# Side-chain swaps in a minibinder against a Min27-like integrase DNA-binding domain-containing protein

Target sequence: MAKVRVRRDTNKLFVDFTFQGVRCREQTLLSDTAKNRKQLEMLIQRMEAKMLLGDFDYAEFFPGSKNVCVNR

Starting binder: MSNKKSSKGSSLARRLRRLLQAAHDKGQQRLFSRFFARFYREERIRGLSRAARRRVAERAEREYDRRSDAYQRAFDRAMRALDRLMAEAGQ

Every structure and outcome here is a computational prediction, and none has been confirmed by experiment.

Round 1. K26R+Q28I+S33A changes the binder's first helix, where K26 has no lasting contact, Q28 grazes target Q39 and S33 grazes target L43. Our model estimates that the swaps boost binding, and this becomes the parent sequence. The pose shifts: I28 rests against target Q39, A33 against P63 and R26 against R46, despite their like charges. Binder Q29 gains hydrogen bonds to target R46 and E60. Closer nonpolar packing may help, but no single swap can take the credit.

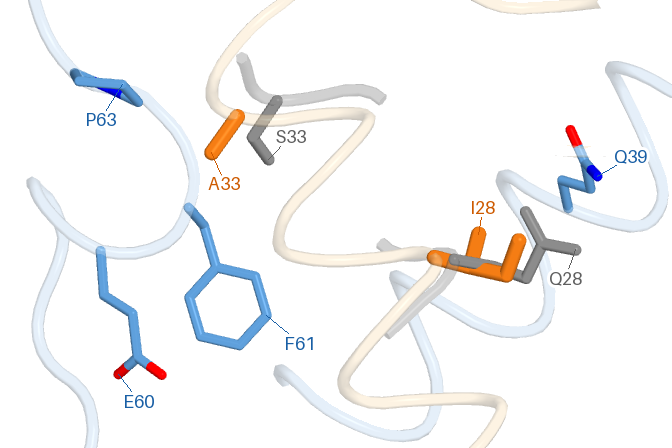
S33A and Q28I near target Q39, E60, F61 and P63, with the old binder laid onto the new pose, old side chains gray, new ones orange and target residues blue. The close-ups each come from a single predicted structure, whose polar contacts are dashed; some don't hold up in repeat predictions, and the text doesn't count them.

Round 2. In K4S+D25G+E61D, K4 is free and D25 brushes target M42, while E61 forms a salt bridge with target K12 and hydrogen-bonds to S31 and N36. With these swaps, binding is likely to be far poorer, so the parent stays. No reliable complex emerges. Aspartate keeps the charge but is a methylene shorter, and may not reach the glutamate's partners.

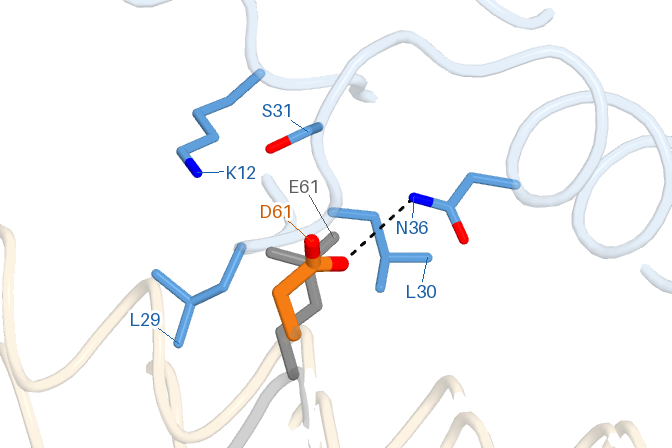
E61D beside target K12, L30, S31 and N36.

Round 3. A22Y+Q29Y+F35Y replaces A22, which skims target R46; Q29, hydrogen-bonded to target R46 and E60; and F35, lying on target L30. Basically, this pushes predicted binding steeply downward, and the swaps are dropped. The model cannot place the binder with confidence. Added bulk could crowd the interface, though which tyrosine matters is unclear.

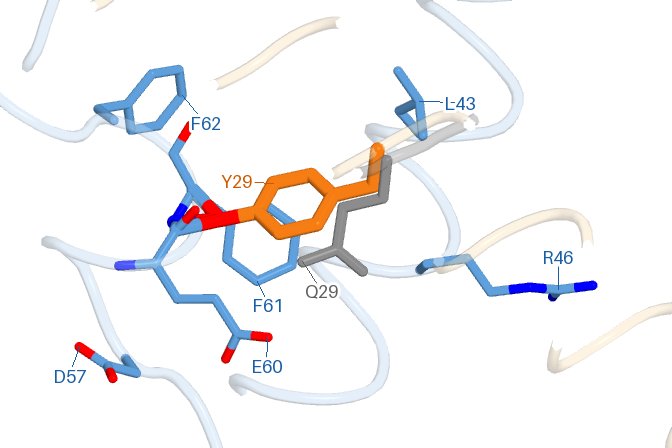
Q29Y among target L43, R46, E60 and F61.

Round 4. Q29A+E61D+D65G alters the polar links from Q29 to target R46 and E60, from E61 to target K12, S31 and N36, and from D65 to target K35. Against the parent, this is predicted to make a far poorer binder, and it is set aside. The docking is again uncertain. E61D recurs, and glycine both removes a salt bridge and may loosen the second helix.

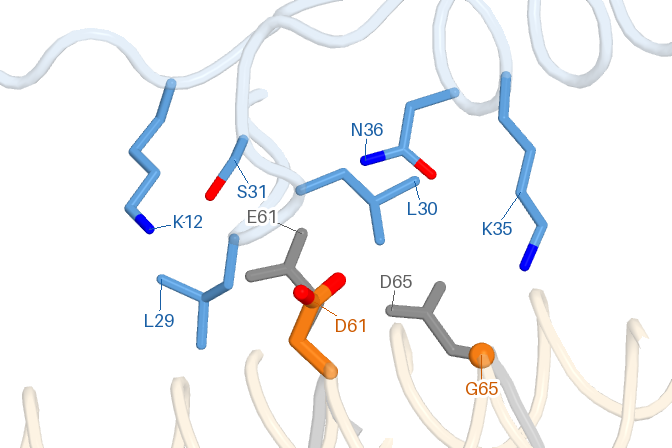
E61D and D65G near target K12, S31, K35 and N36, with the variant laid onto the earlier pose.

Round 5. M1V+D25G+Q29A changes the free N-terminal residue, the aspartate brushing target M42 and the glutamine bonded to target R46 and E60. With these swaps the modelled interaction is reinforced, giving a new parent. G25 and A29 make only glancing contact, while binder H24 settles against target M42. Small residues may let the helix sit closer. Since D25G and Q29A are tolerated here, suspicion for rounds 2 and 4 falls more heavily on E61D.

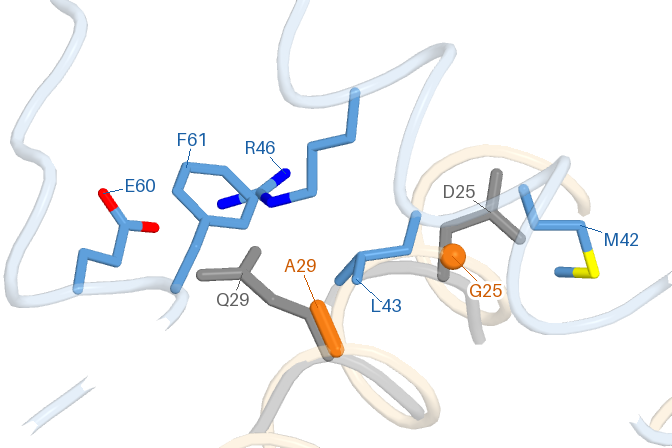
Q29A and D25G facing target M42, L43, R46 and E60.

Round 6. Next is R26Q+F35H+F39M, with R26 against target R46, F35 on target L29 and L30, and F39 on target L29. The predicted outcome is a gain of affinity, and all three swaps carry forward. Q26 still meets target R46. H35 hydrogen-bonds to the backbone of target L29, M39 stretches along target Q27, T28 and L29, and binder Y40 gains a hydrogen bond to target E26. A polar ring and a flexible chain plausibly suit this stretch, which offers both backbone and leucines.

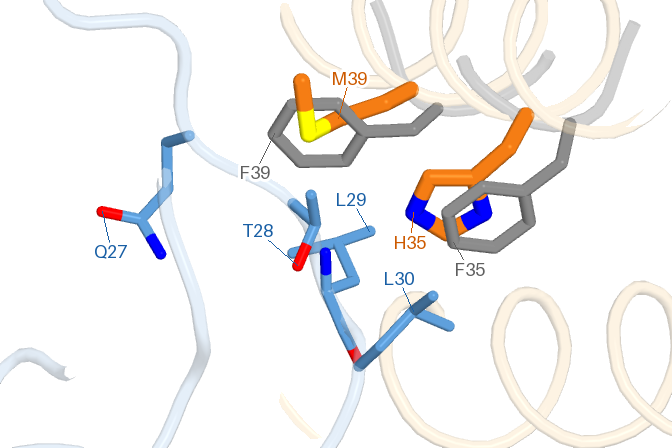
F35H and F39M along target Q27, T28, L29 and L30.

Round 7. In I28Y+Y40T+Y64H, I28 starts against target Q39 and M42, Y40 bonded to target E26, and Y64 on target L30 with a hydrogen bond to Q39. Our model estimates that the swaps greatly diminish binding, so the parent stands. There is no trustworthy pose to inspect, but both tyrosine replacements are probably too short to keep those hydrogen bonds.

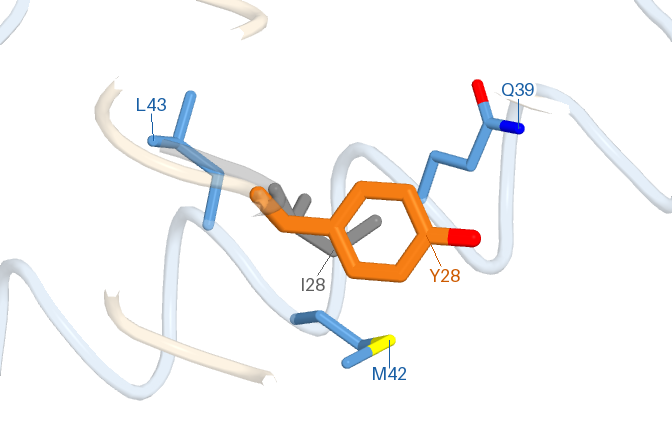
I28Y beside target Q39, M42 and L43.

Round 8. G25T+M39R+R44W changes G25, just within reach of target M42 and R46; M39, along target Q27 to L29; and R44, which has no stable partner. If these swaps are made, binding is likely to be poorer, and they are not kept. T25 meets target M42, R39 lacks methionine's contact with target T28, and W44 finds nothing. A charged side chain may be a worse cover for this leucine-bearing stretch.

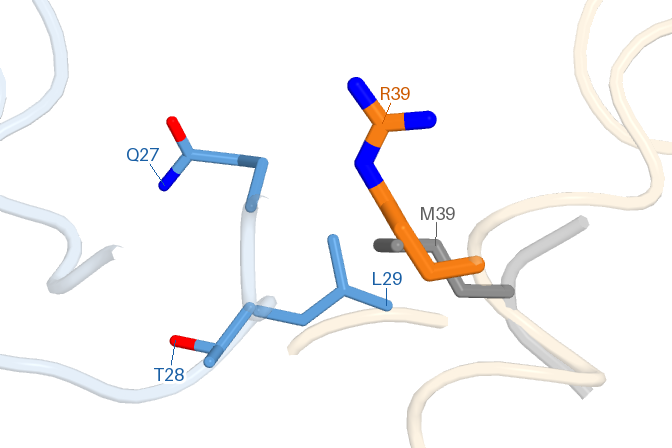
M39R against target Q27, T28 and L29.

Round 9. S10A+S11A+Q26R+F32L changes two serines away from the interface, Q26 beside target R46, and F32, which touches target L30, Q39, L40 and L43. Basically, this pushes predicted binding upward, and it becomes the parent. L32 keeps to target L40 and L43, R26 lies against target R46, and binder D65 regains its salt bridge with target K35. Leucine may fit more comfortably and the alanines may steady the helix, but the contacts alone do not explain the gain.

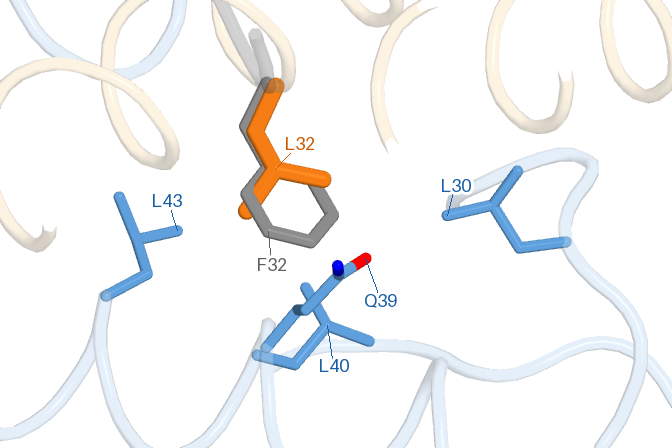
F32L among target L30, Q39, L40 and L43.

Round 10. G25D+L32Y+A33P+D65E involves G25 near target M42 and R46, L32 on target L40 and L43, A33 on target P63, and D65 paired with target K35. Against the parent, this is predicted to leave a much weaker binder, and it is discarded. No dependable arrangement is found. Proline would likely distort the helix, and tyrosine brings a hydroxyl into a greasy patch.

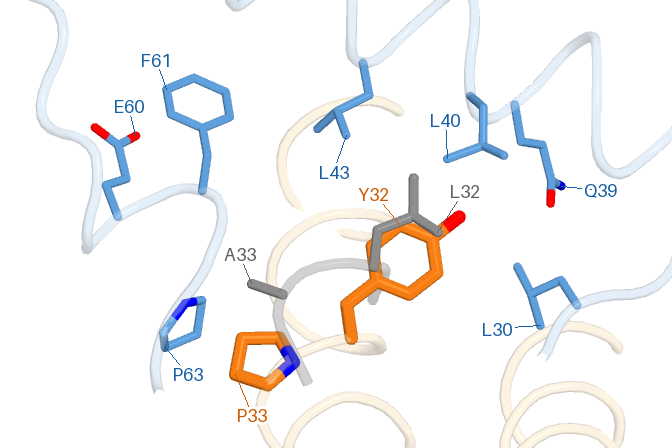
L32Y and A33P near target L40, L43 and P63, with the variant laid onto the earlier pose.

Round 11. With F36M+E61D+Y64F, the outgoing F36 touches target E26, T28 and F62, E61 bonds to target K12 and S31, and Y64 to target Q39. The modelled interaction is severely undermined, and the parent remains. As with every E61D variant, the binder has no convincing placement. Losing the F36 ring or the Y64 hydroxyl could also contribute.

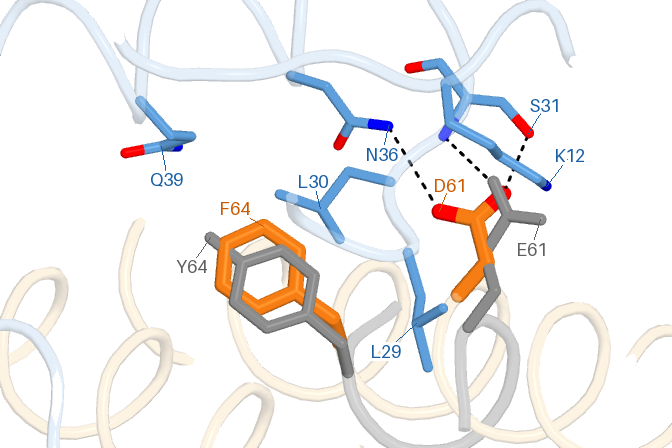
E61D and Y64F near target K12, L30, S31 and Q39.

Round 12. I28V+A29I+F36H replaces I28 on target Q39 and M42, A29 skimming target L43 and R46, and F36 on target E26, T28 and F62. The predicted outcome is a large loss of affinity, so nothing carries forward. V28 keeps its partners, I29 presses on target L43, R46 and F61, and H36 loses target E26. Binder H24 and R26 disengage, suggesting that isoleucine props the helix away; histidine may also suit target F62 less well.

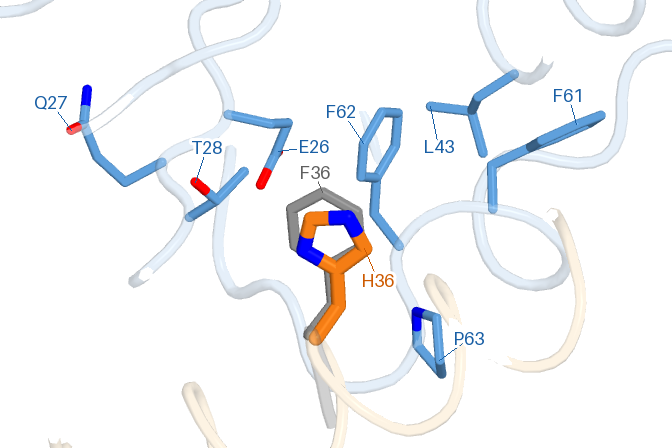
F36H near target E26, T28 and F62.

Round 13. G25L+L32W+M39I+A60I changes G25 near target M42 and R46, L32 on target L40 and L43, M39 along target Q27 to L29, and A60, grazing target L29. Our model estimates sharply diminished binding, and the parent is retained. L25 meets target M42, W32 reaches further to V15, T28 and L30, and I39 and I60 touch L29. Yet binder H24 and I28 lose target M42, and binder R26 loses R46, so the extra bulk seems to displace the helix.

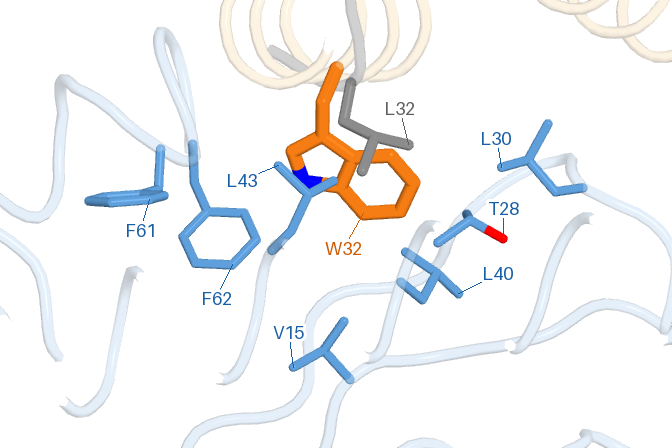
L32W among target V15, T28, L30, L40 and L43.

Round 14. In H24F+L32S+Q72S, H24 lies against target M42, L32 against target L40 and L43, and Q72 only brushes target Q39. With these swaps, binding is likely to be far poorer, and they are dropped. F24 and S72 keep the old contacts, whereas S32 loses target L40. A small polar residue leaving the leucine patch underfilled is the likeliest explanation.

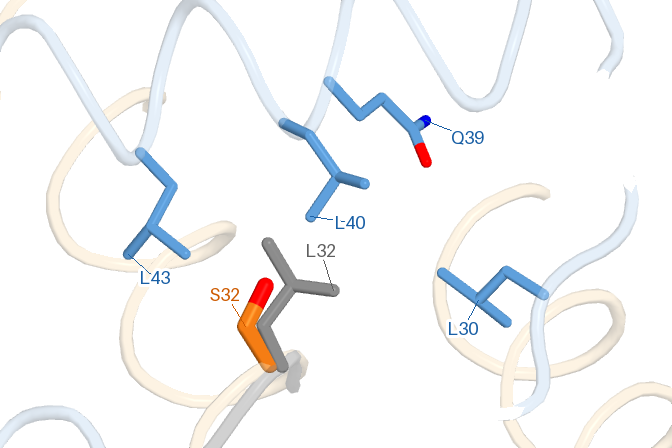
L32S facing target L40 and L43.

Round 15. G25Q+A29Y+M39R replaces the small residues facing target M42, L43 and R46, and the methionine along target Q27 to L29. Basically, this pushes predicted binding downward, leaving the parent in place. Q25 meets target M42, Y29 meets L43 and R46, and R39 hydrogen-bonds to the Q27 backbone. Binder H24 loses target M42, perhaps through crowding, and the new contacts apparently do not compensate.

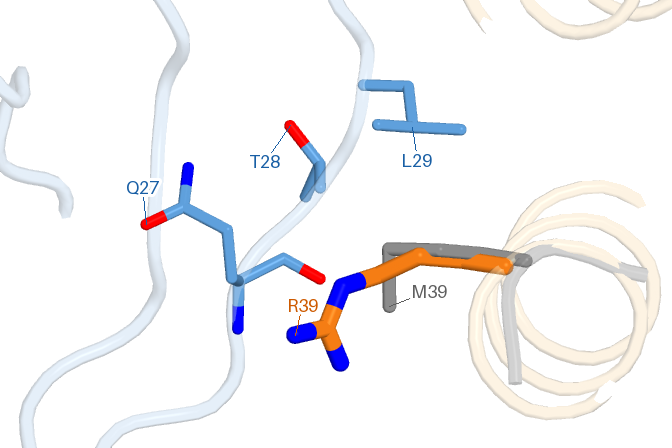
M39R alongside target Q27, T28 and L29.

Round 16. A29G+A33M+R44Q changes A29 near target L43 and R46, A33 on target P63, and R44, now hydrogen-bonded to the backbone of target G64. Against the parent, this is predicted to give a poorer binder, and it is not adopted. G29 only skims target L43, M33 touches target F61 instead of P63, and Q44 has no partner. The lost hydrogen bond or glycine's low helix propensity could be responsible.

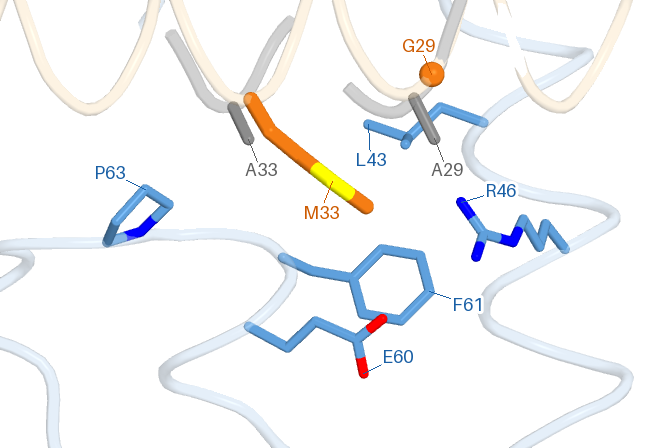
A33M and A29G near target L43, R46, F61 and P63.

Round 17. G25P+L32Y+Y64F+S68D alters G25 near target M42 and R46, L32 on target L40 and L43, and the hydrogen bonds from Y64 to target Q39 and from S68 to target K35. The modelled interaction is badly undermined, so the parent holds. The model settles on no clear complex. A helical proline is suspect, as are L32Y and Y64F, each seen in an earlier large loss.

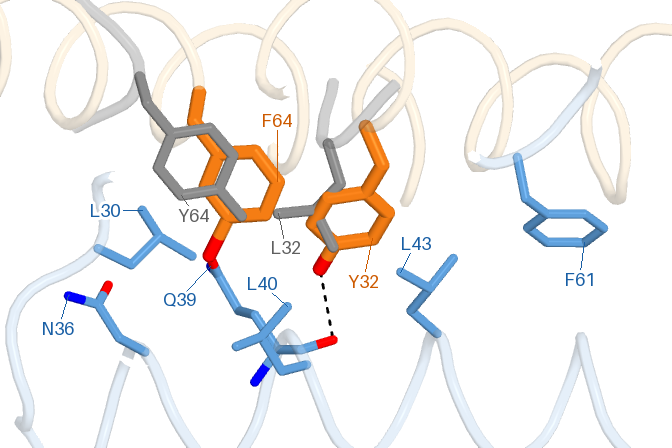
L32Y and Y64F near target L30, Q39, L40 and L43.

Round 18. F36L+Y64R+D69N replaces F36 on target E26, T28 and F62, Y64 on target L30 and Q39, and D69, salt-bridged to target K35. The predicted outcome is a steep loss of affinity, and the swaps are rejected. The pose is unresolved. Aromatic packing is presumably lost, and removing an acid while adding arginine may be unfavorable near target K35.

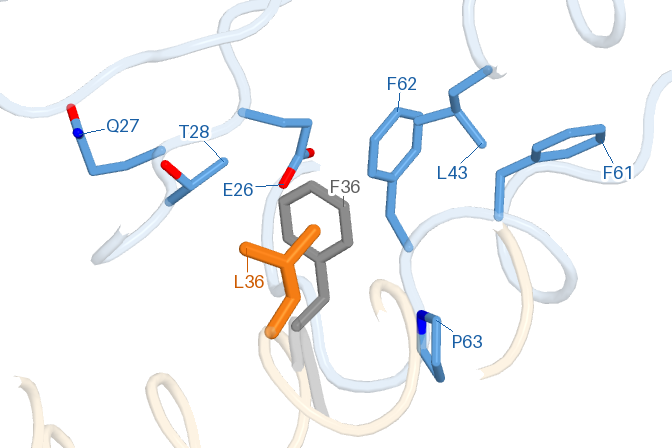
F36L near target E26, T28 and F62, with the variant laid onto the earlier pose.

The best design is the round 9 sequence, which builds on rounds 1, 5 and 6. It has a confidently modelled interface and is predicted to bind far better than the start.

Final binder: VSNKKSSKGAALARRLRRLLQAAHGRGIARLLARHFARMYREERIRGLSRAARRRVAERAEREYDRRSDAYQRAFDRAMRALDRLMAEAGQ

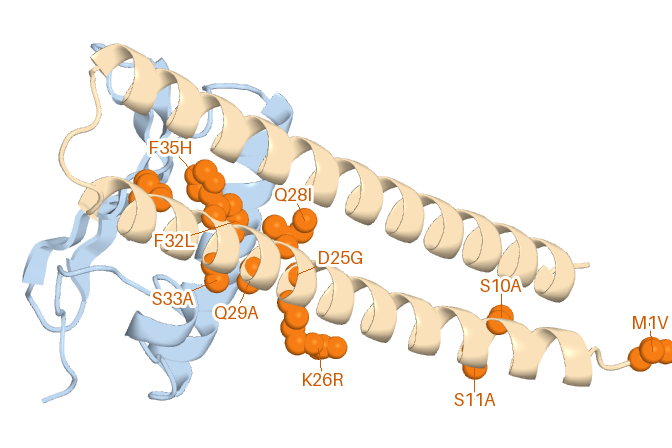
The final complex, with the target pale blue, the binder pale orange and side chains that differ from the start as orange spheres.

Because swaps always came in groups, the preferences at each position are inferences. On the binder's first helix, the predictions favor leucine at 32 against target L40 and L43, isoleucine at 28 against Q39 and M42, and phenylalanine at 36 against T28 and F62, with small G25, A29 and A33 nearby. Binder H35 and M39 suit target Q27 to L30, offering a backbone hydrogen bond and flexible nonpolar cover, while binder Y40 and R44 bond to target E26 and G64.

On the second helix, the predictions favor a full-length glutamate at 61 for target K12 and S31, tyrosine at 64 for L30 and Q39, and acids at 65 and 69 for K35. They argue against shortening binder E61, replacing F36 or Y64, putting serine, tyrosine or tryptophan at 32, adding bulk at 25 or 29, placing arginine at 39, or introducing proline into the first helix.